Shaping a minibinder against Spore coat protein Y

A phenylalanine stands on one strand of the target, forming a hydrophobic patch with a nearby leucine and valine. Around it run loops carrying prolines and acidic side chains. This is the site on Spore coat protein Y, from an unclassified Geomicrobium, that an 87-residue helical minibinder is modelled to cover. All structures and changes in binding described here come from computation, and none was measured in a laboratory.

The target sequence, which may be one domain of the protein: MKSFHCHSCSSCSKNTCSCVCETLKGIAKEQDRVQKSCGNGCYEKLLNPEPVYDTVPLILTTNMNRLLYALGDTREGESFITVFFRVDRVDGNCAVLELLRPFPELEIPAGMADVPLNQVVRNNDLLLVRTGQCTIVDCECLCTLKCLDPSFVE

The starting binder: SPPETPEEVVEAIDRFERNDPHRGYYRRRLRFIAYQARRGKPEALARVVRLSAIALRRASPSQRETLIERFARLRRAAARAIERAAQ

Folding the sequences together gives this model.
């Protein structure tokens, strides 16, 4: 069989990707701790009236600070674009990322190649919904990671 | 006059909460409720209940009666929108 080498980009193989990968592992561990916590049930709500958040939403970039984005599907057969992710786990060099569906939806305007930054950076009305859909990325290709407020996640 | 839409009630709640430090938290979820109701999604009603519970736990005594009234209107408007979308 003829082998096609898909070399990781040389900038993604640097320590920046390793730093992001370790951070993803830490975030995944904390998310798992919250989800597996059996609270004190009967009176925990009286002591802590605030919602419990189990998701740190993430924006990631790849080589040359390009946003990582993915396409997802709804149950109704519609598609959506997202740049927002929840780390599910990191297996070796593979980060398994759950797609978070944005509301309002992201759009690539006619004549543009990417999601405009103003839909990503300044959207204080952004709500993110867990989809259960995942994508796998090479940890070494991730260059930056930005954590968003967990309260953005429904 | 015509019955209130979910969007109209969402705006009434947002105006009432305009000085609340959690305004953004409520506004994002209120807008999503209206969106789901317009698309006939019955889970919008459960979201009204959950959001009202959070808002009422945080509310001062002076805000409570108004919030109860506003969320009751939202639930009714969402139910009408869901029923209309099913036709």
């Amino acid at each position: 069989m003829k082998s096609f080498h898909c070399h990781s980009c040389s900038s993604c193989s640097k320590n920046t990707c390793s730093c992001v990968c370790e951070t993803l592992k830490g975030i995944a561990k904390e998310q798992d701790r919250v989800q597996k916590s059996c609270g004190n049930g009967c009176y925990e709500k009286l002591l802590n009236p605030e919602p419990v958040y189990d998701t740190v939403p993430l924006i990631l970039t790849t080589n040359m600070n390009r946003l990582l984005y993915a396409l997802g599907d709804t149950r109704e057969g519609e598609s959506f674009i997202t740049v927002f992710f929840r780390v599910d786990r990191v297996d070796g060099n593979c980060a398994v990322l759950e797609l978070l569906r944005p509301f309002p939806e992201l759009e690539i305007p006619a004549g543009m190649a990417d999601v405009p930054l103003n839909q990503v950076v300044r959207n204080n009305d952004l709500l993110l919904v867990r989809t259960g859909q995942c994508t796998i990325v090479d940890c070494e290709c991730l260059c930056t990671l930005k954590c968003l407020d967990p309260s953005f996640v429904e | 006059s015509p019955p209130e839409t979910p969007e109209e009630v969402v705006e009434a709640i947002d105006r009432f909460e305009r000085n609340d430090p959690h305004r953004g938290y409520y506004r994002r979820r209120l807008r999503f409720i209206a969106y789901q109701a317009r698309r006939g999604k019955p889970e919008a009603l459960a979201r009204v209940v959950r959001l009202s519970a959070i808002a009422l736990r945080r509310a001062s005594p002076s805000q409570r009666e108004t919030l109860i009234e506003r969320f009751a209107r939202l639930r009714r408007a969402a139910a009408r929108a869901i029923e209309r979308a099913a036709q």

In the starting model, the binder's second helix lies across the patch of target F103, L127 and V129 and reaches the loops around D125 and E154. Its third helix meets the target loop containing P49, E50 and P51. Each round makes substitutions in the binder and is compared with the parent, the best design up to that point.

Round 1. What does R29F, in the second helix, do to the starting design?

Result: Predicted affinity falls sharply. In the parent, binder R29 rests against target L127, hydrogen bonds to the backbone of S151 and V153, and forms a salt bridge with E154. The variant cannot be placed reliably on the target. Phenylalanine could supply a hydrophobic surface, but it has neither charge nor side-chain hydrogen bond donors, so the lost polar contacts are the likely cause.

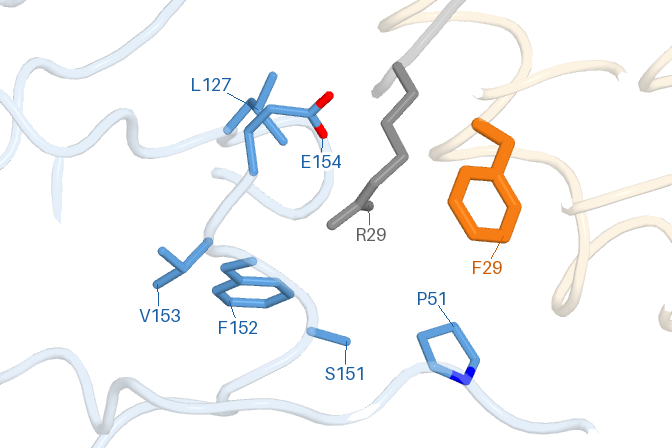
R29F laid onto the parent's pose near target L127, S151, V153 and E154, with the old side chain gray, the new one orange and target residues blue. Only one of the repeated predictions is pictured each time, with dashes for its possible hydrogen bonds; the text follows the consensus of the predictions, so the two can differ.

Round 2. How does the binder fare with R27E and R28E in the second helix, plus K41R in the following loop?

Result: It is a much poorer predicted binder, with no dependable bound structure. Binder R27 had paired with target D125, R28 had hydrogen bonded to the backbone of N124 and L126, and K41 had paired with E76. K41R keeps its charge, while the glutamates put negative charge beside an aspartate. Repulsion is plausible, though this round cannot separate the substitutions.

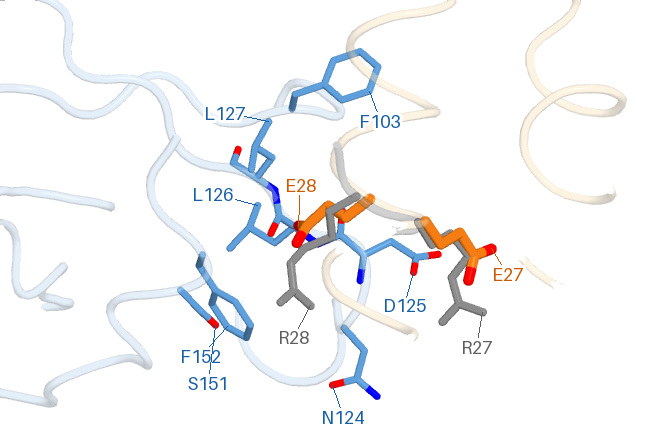
R27E and R28E laid onto the parent's pose near target N124, D125, L126 and L127.

Round 3. What happens with R28M alone?

Result: The predicted effect is strongly negative, and the model finds no convincing placement. Besides its hydrogen bonds, binder R28 lies along target D125, L126, L127 and F152. Methionine can imitate arginine's long, flexible stem but not its charged, hydrogen-donating tip, which suggests that filling the space is not enough here.

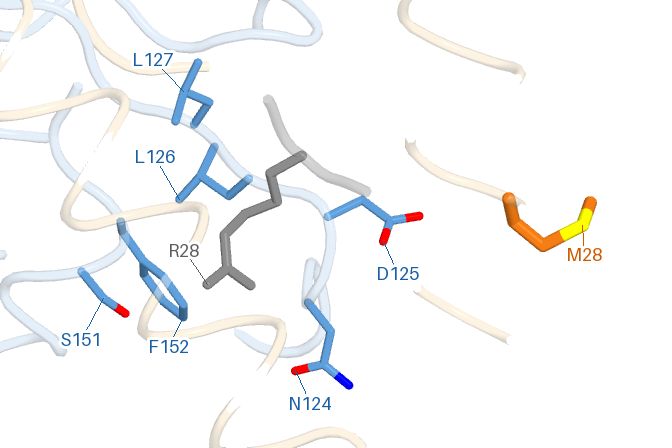
R28M laid onto the parent's pose near target N124, D125, L126, L127 and F152.

Round 4. Where does F32Y, in the second helix, take the design?

Result: Predicted affinity rises, and this variant becomes the parent. Binder Y32 sits against target F103, L127 and V129, just as F32 did. The aromatic ring is preserved and a hydroxyl is added, but no new hydrogen bond appears, so the contacts do not explain the gain.

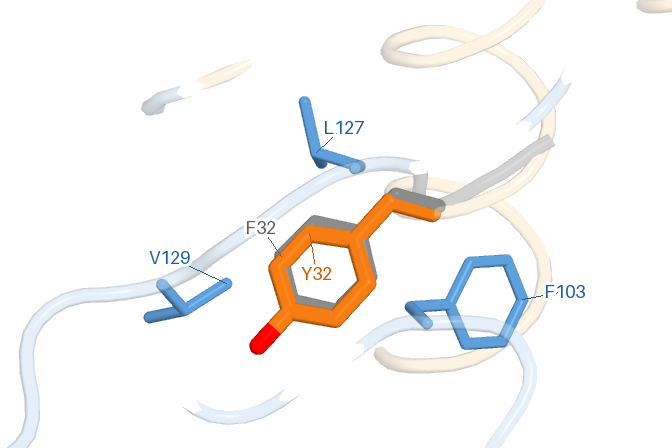
F32Y beside target F103, L127 and V129.

Round 5. With Y32 in place, what follows from Y25F and Y35E in the second helix, together with K41L?

Result: Predicted affinity drops steeply, and the binding geometry becomes uncertain. Binder Y25 had leaned on target P51, Y53 and S151, and Y35 on F103. The substitutions remove a hydroxyl from the first, replace the second with an acid, and take away the charge that K41 offered target E76. Any of these could contribute.

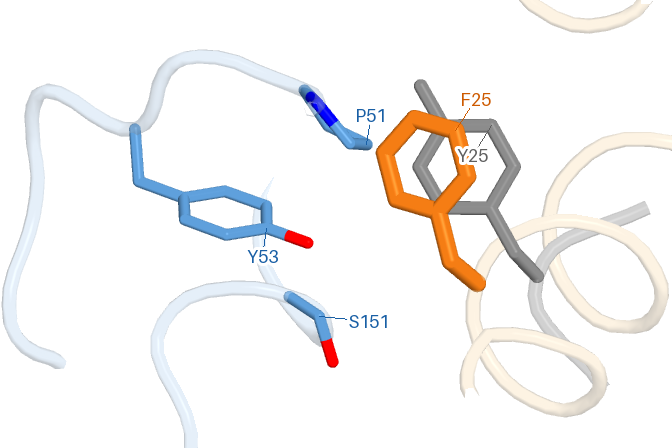
Y25F beside target P51, Y53 and S151.

Round 6. What is the effect of R27H combined with R50M and R58K in the third helix?

Result: The combination is a far poorer predicted binder and has no trustworthy pose. Binder R27 and R58 had formed salt bridges with target D125 and E50, respectively, while binder R50 only grazed E154. Histidine and methionine give up most or all of the positive charge, and lysine keeps it with a smaller tip. Weaker pairing with the acidic loops is a reasonable guess, without singling out one position.

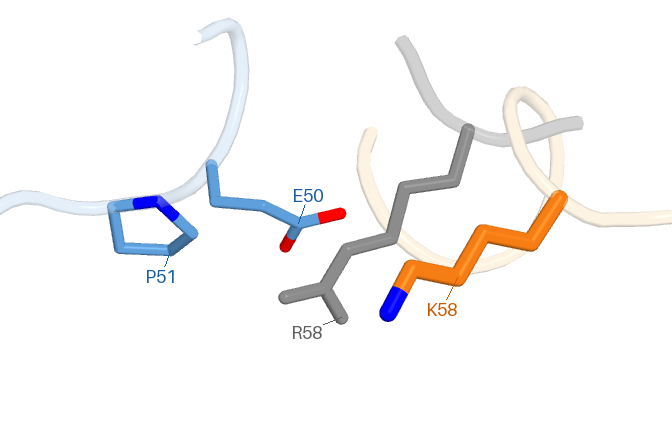
R58K beside target E50 and P51.

Round 7. How does R58H do by itself?

Result: The predicted effect is large and negative. The salt bridge from binder R58 to target E50 disappears, and H58 only brushes P49 and E50. Histidine is shorter and usually neutral, so this position probably needs reach and charge to engage the glutamate.

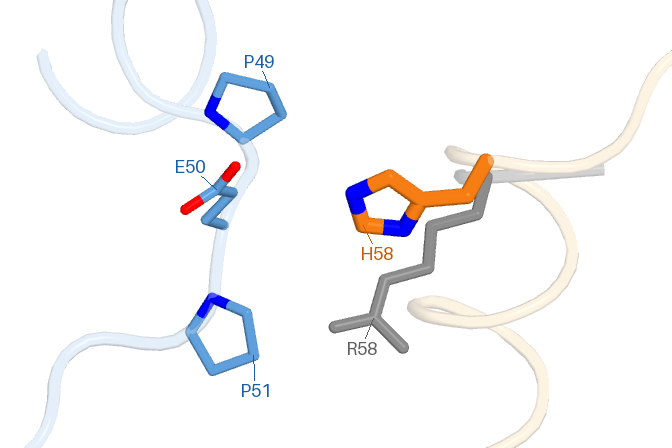
R58H beside target P49, E50 and P51.

Round 8. What about R57I, one residue earlier in the third helix?

Result: Predicted affinity falls a long way. Binder R57, which hydrogen bonded to the backbone of target P49 in the starting model, makes only glancing contact with it in the current parent. I57 settles against that proline, so the contacts do not account for the loss. A closer hydrophobic contact does not guarantee a better prediction.

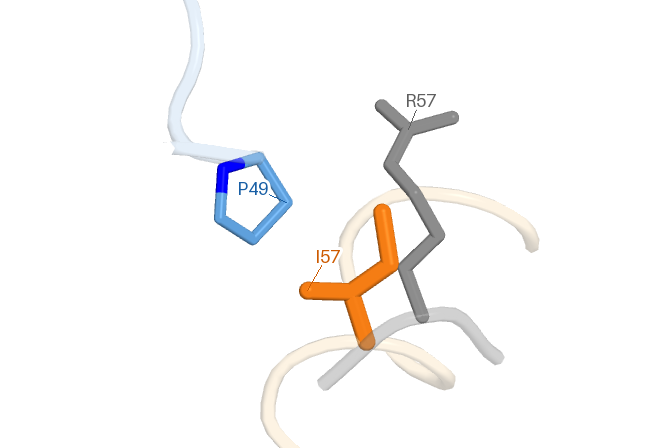
R57I beside target P49.

Round 9. How does the third helix respond to I54A?

Result: The variant is a much poorer predicted binder. Binder I54 had rested on target P51, whereas alanine keeps no consistent contact. Elsewhere, binder H22 gains a hydrogen bond to target E50, but R58 loses its salt bridge to that residue. The isoleucine may therefore both cover the proline and hold the helix where R58 can reach its partner.

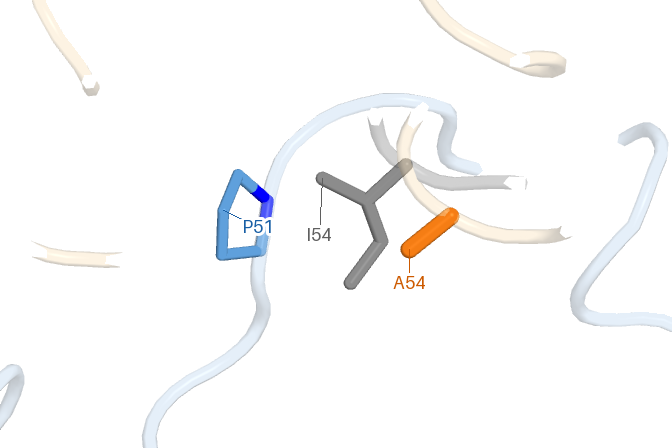
I54A beside target P51.

Round 10. What comes of Y25S together with E43R and I54L in the third helix?

Result: Predicted affinity declines sharply, leaving no credible docked arrangement. Binder Y25 and I54 both touched target P51, while E43 had no regular partner. Serine removes a broad ring and leucine changes the branching, which may spoil the fit around the proline. The charge reversal at 43 cannot be excluded as a cause.

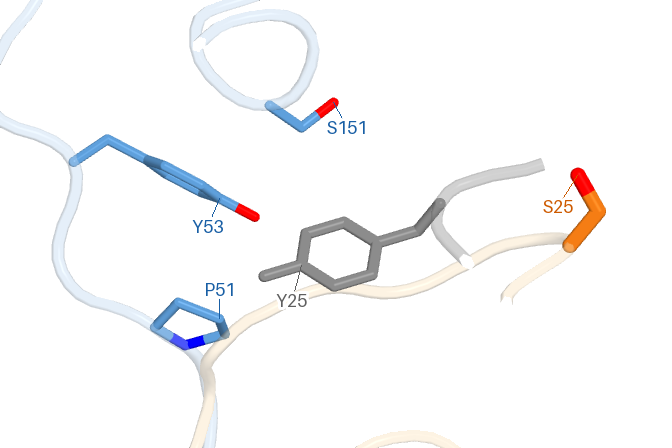
Y25S laid onto the parent's pose near target P51, Y53 and S151.

Round 11. What does Y32M do in the second helix?

Result: The predicted effect is heavily negative, and the model cannot settle on a complex. Binder Y32 had covered target F103, L127 and V129. Methionine is hydrophobic but narrow and flexible, so the patch seems to prefer the broad, rigid face shared by phenylalanine and tyrosine.

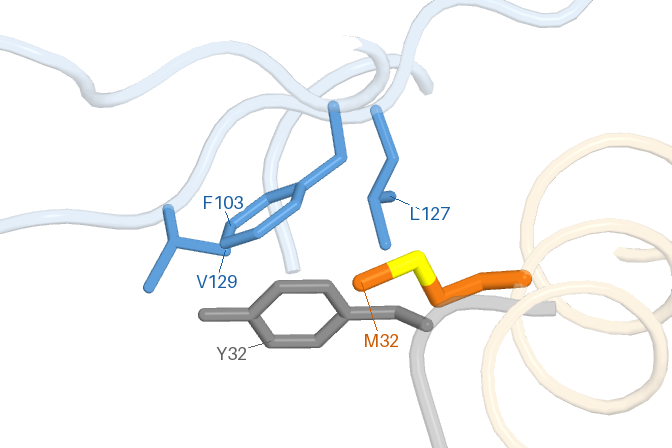
Y32M beside target F103, L127 and V129.

Round 12. How does S62E, in the fourth helix, affect the design?

Result: Predicted affinity is essentially unchanged, and the parent is retained. Neither serine nor glutamate at binder position 62 keeps contact with the target, which is probably why the extra negative charge is tolerated.

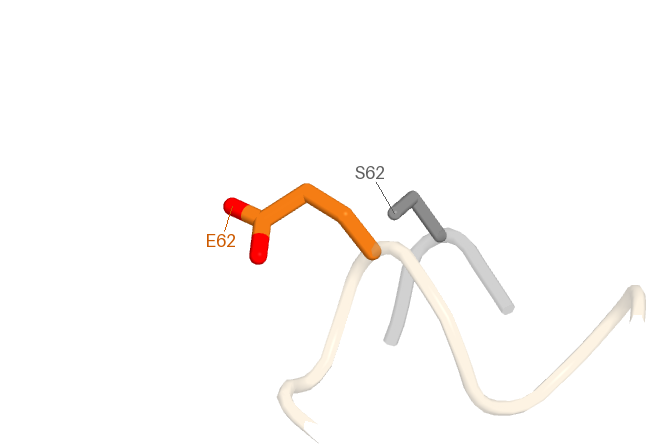
S62E, with no target residue close enough to be drawn.

Round 13. What does Y32H make of the position in the second helix?

Result: It gives a far poorer predicted binder, with no reliable placement. Histidine offers target F103, L127 and V129 an aromatic ring, but a smaller and more polar one than tyrosine's. Taken with F32Y and Y32M, this suggests that the patch wants both a flat shape and a large nonpolar surface.

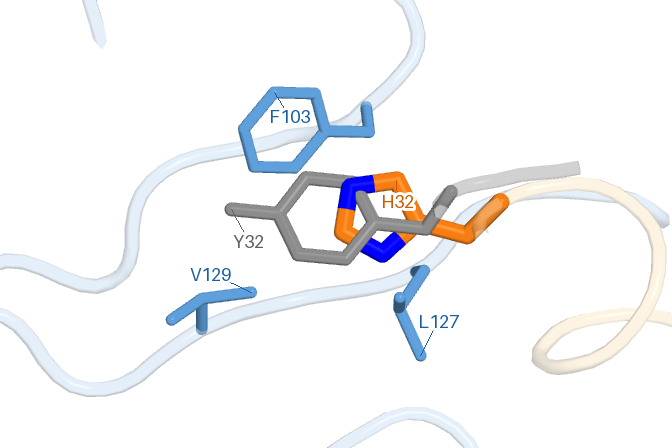
Y32H beside target F103, L127 and V129.

Round 14. What happens when Y35R and R39A in the second helix are joined by E43S?

Result: Predicted affinity falls heavily, and the pose is again unresolved. In the parent, binder Y35 lies against target F103, R39 forms a salt bridge with E78, and E43 has no lasting contact. Losing the ring or the ion pair could be responsible, and the new arginine may also be unwelcome near target R101. Their effects cannot be told apart.

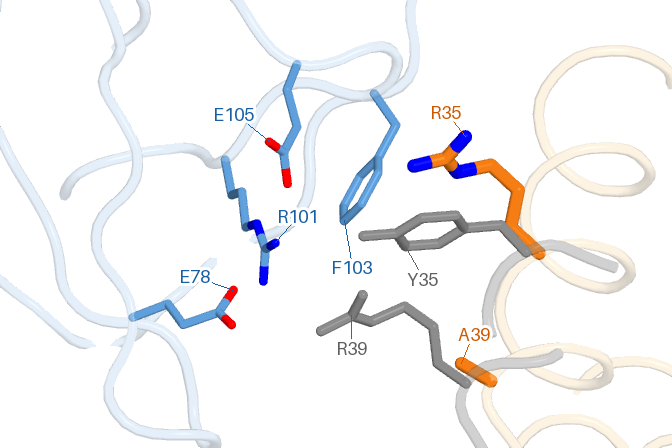
Y35R and R39A beside target E78, R101, F103 and E105.

Round 15. How does the design fare with K41Y in the loop, and L56V and R57H in the third helix?

Result: The predicted effect is positive, and all three substitutions pass into the new parent. Binder Y41 trades lysine's salt bridge with target E76 for a hydrogen bond to it, and also lies against R75. H57 nestles against P49 and E50, where arginine made only slight contact. Position 56 stays clear of the target before and after.

Other binder residues gain contacts too: Y35 hydrogen bonds to target R101, and R39 now rests against E76 and forms a salt bridge with it. The gain may come from a closer fit along both the R75 loop and the P49 loop, but no single substitution can be credited.

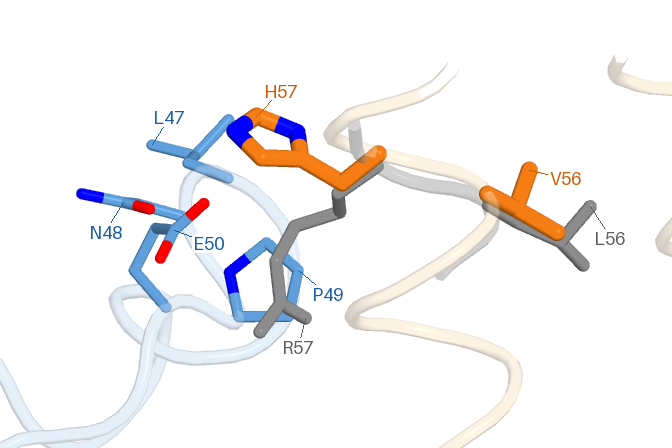
R57H and L56V beside target L47, N48, P49 and E50.

Round 16. On this parent, what follows from R31W in the second helix, with E43Y and H57Q?

Result: Predicted affinity drops greatly, and no well-defined complex emerges. Binder R31 had paired with target D125, E43 by now forms a salt bridge with R75, and H57 lay against P49 and E50. Tryptophan and tyrosine cannot keep those ion pairs, and glutamine lacks histidine's ring. Each loss is a possible contributor.

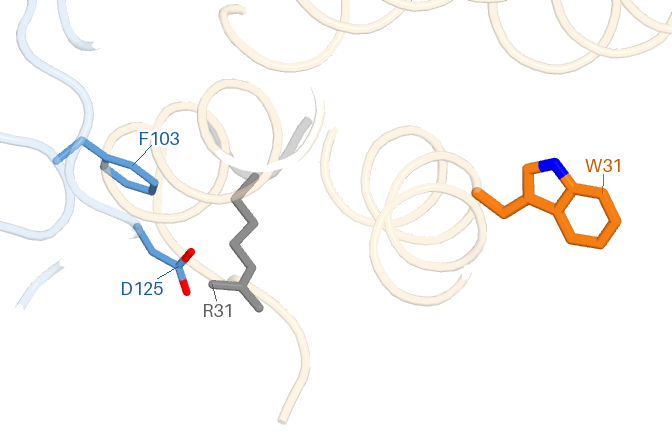
R31W laid onto the parent's pose near target F103 and D125.

The best design overall is the one from round 15, carrying F32Y, K41Y, L56V and R57H. It is a far better predicted binder than the start, and its interface is modelled with confidence.

Its sequence: SPPETPEEVVEAIDRFERNDPHRGYYRRRLRYIAYQARRGYPEALARVVRLSAIAVHRASPSQRETLIERFARLRRAAARAIERAAQ

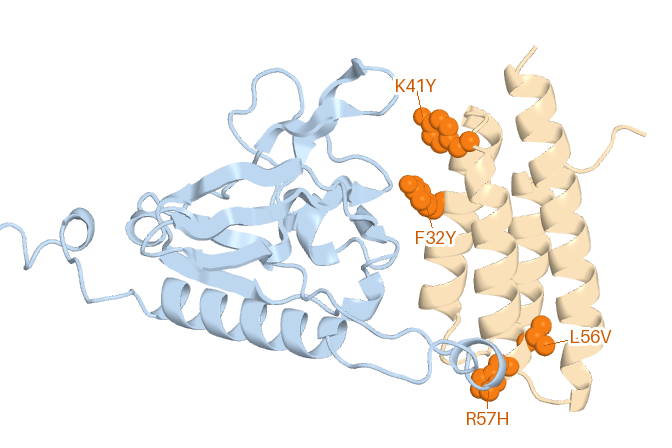
The final complex, with the target pale blue, the binder pale orange and the side chains that differ from the start as orange spheres.

What does this target want from a binder? The predictions favor a large aromatic residue at binder position 32 over target F103, L127 and V129, with tyrosine ahead of phenylalanine. They favor arginines at 28 and 29, where long side chains can lie along the surface and hydrogen bond to loop backbone. On the third helix, they favor the bulk of I54 against target P51 and the charge and reach of R58 toward E50.

The evidence for other positions comes from combined substitutions and is less specific. The favored design has Y25 against target P51 and Y53, R27 and R31 paired with D125, Y35 meeting F103 and R101, R39, Y41 and E43 along R75 and E76, and H57 against P49 and E50.

The predictions argue against methionine or histidine at 32, alanine at 54, isoleucine at 57, and uncharged replacements for the arginines at 28, 29 and 58. Acidic side chains facing target D125 also look risky, although added negative charge is tolerated away from the interface at binder position 62.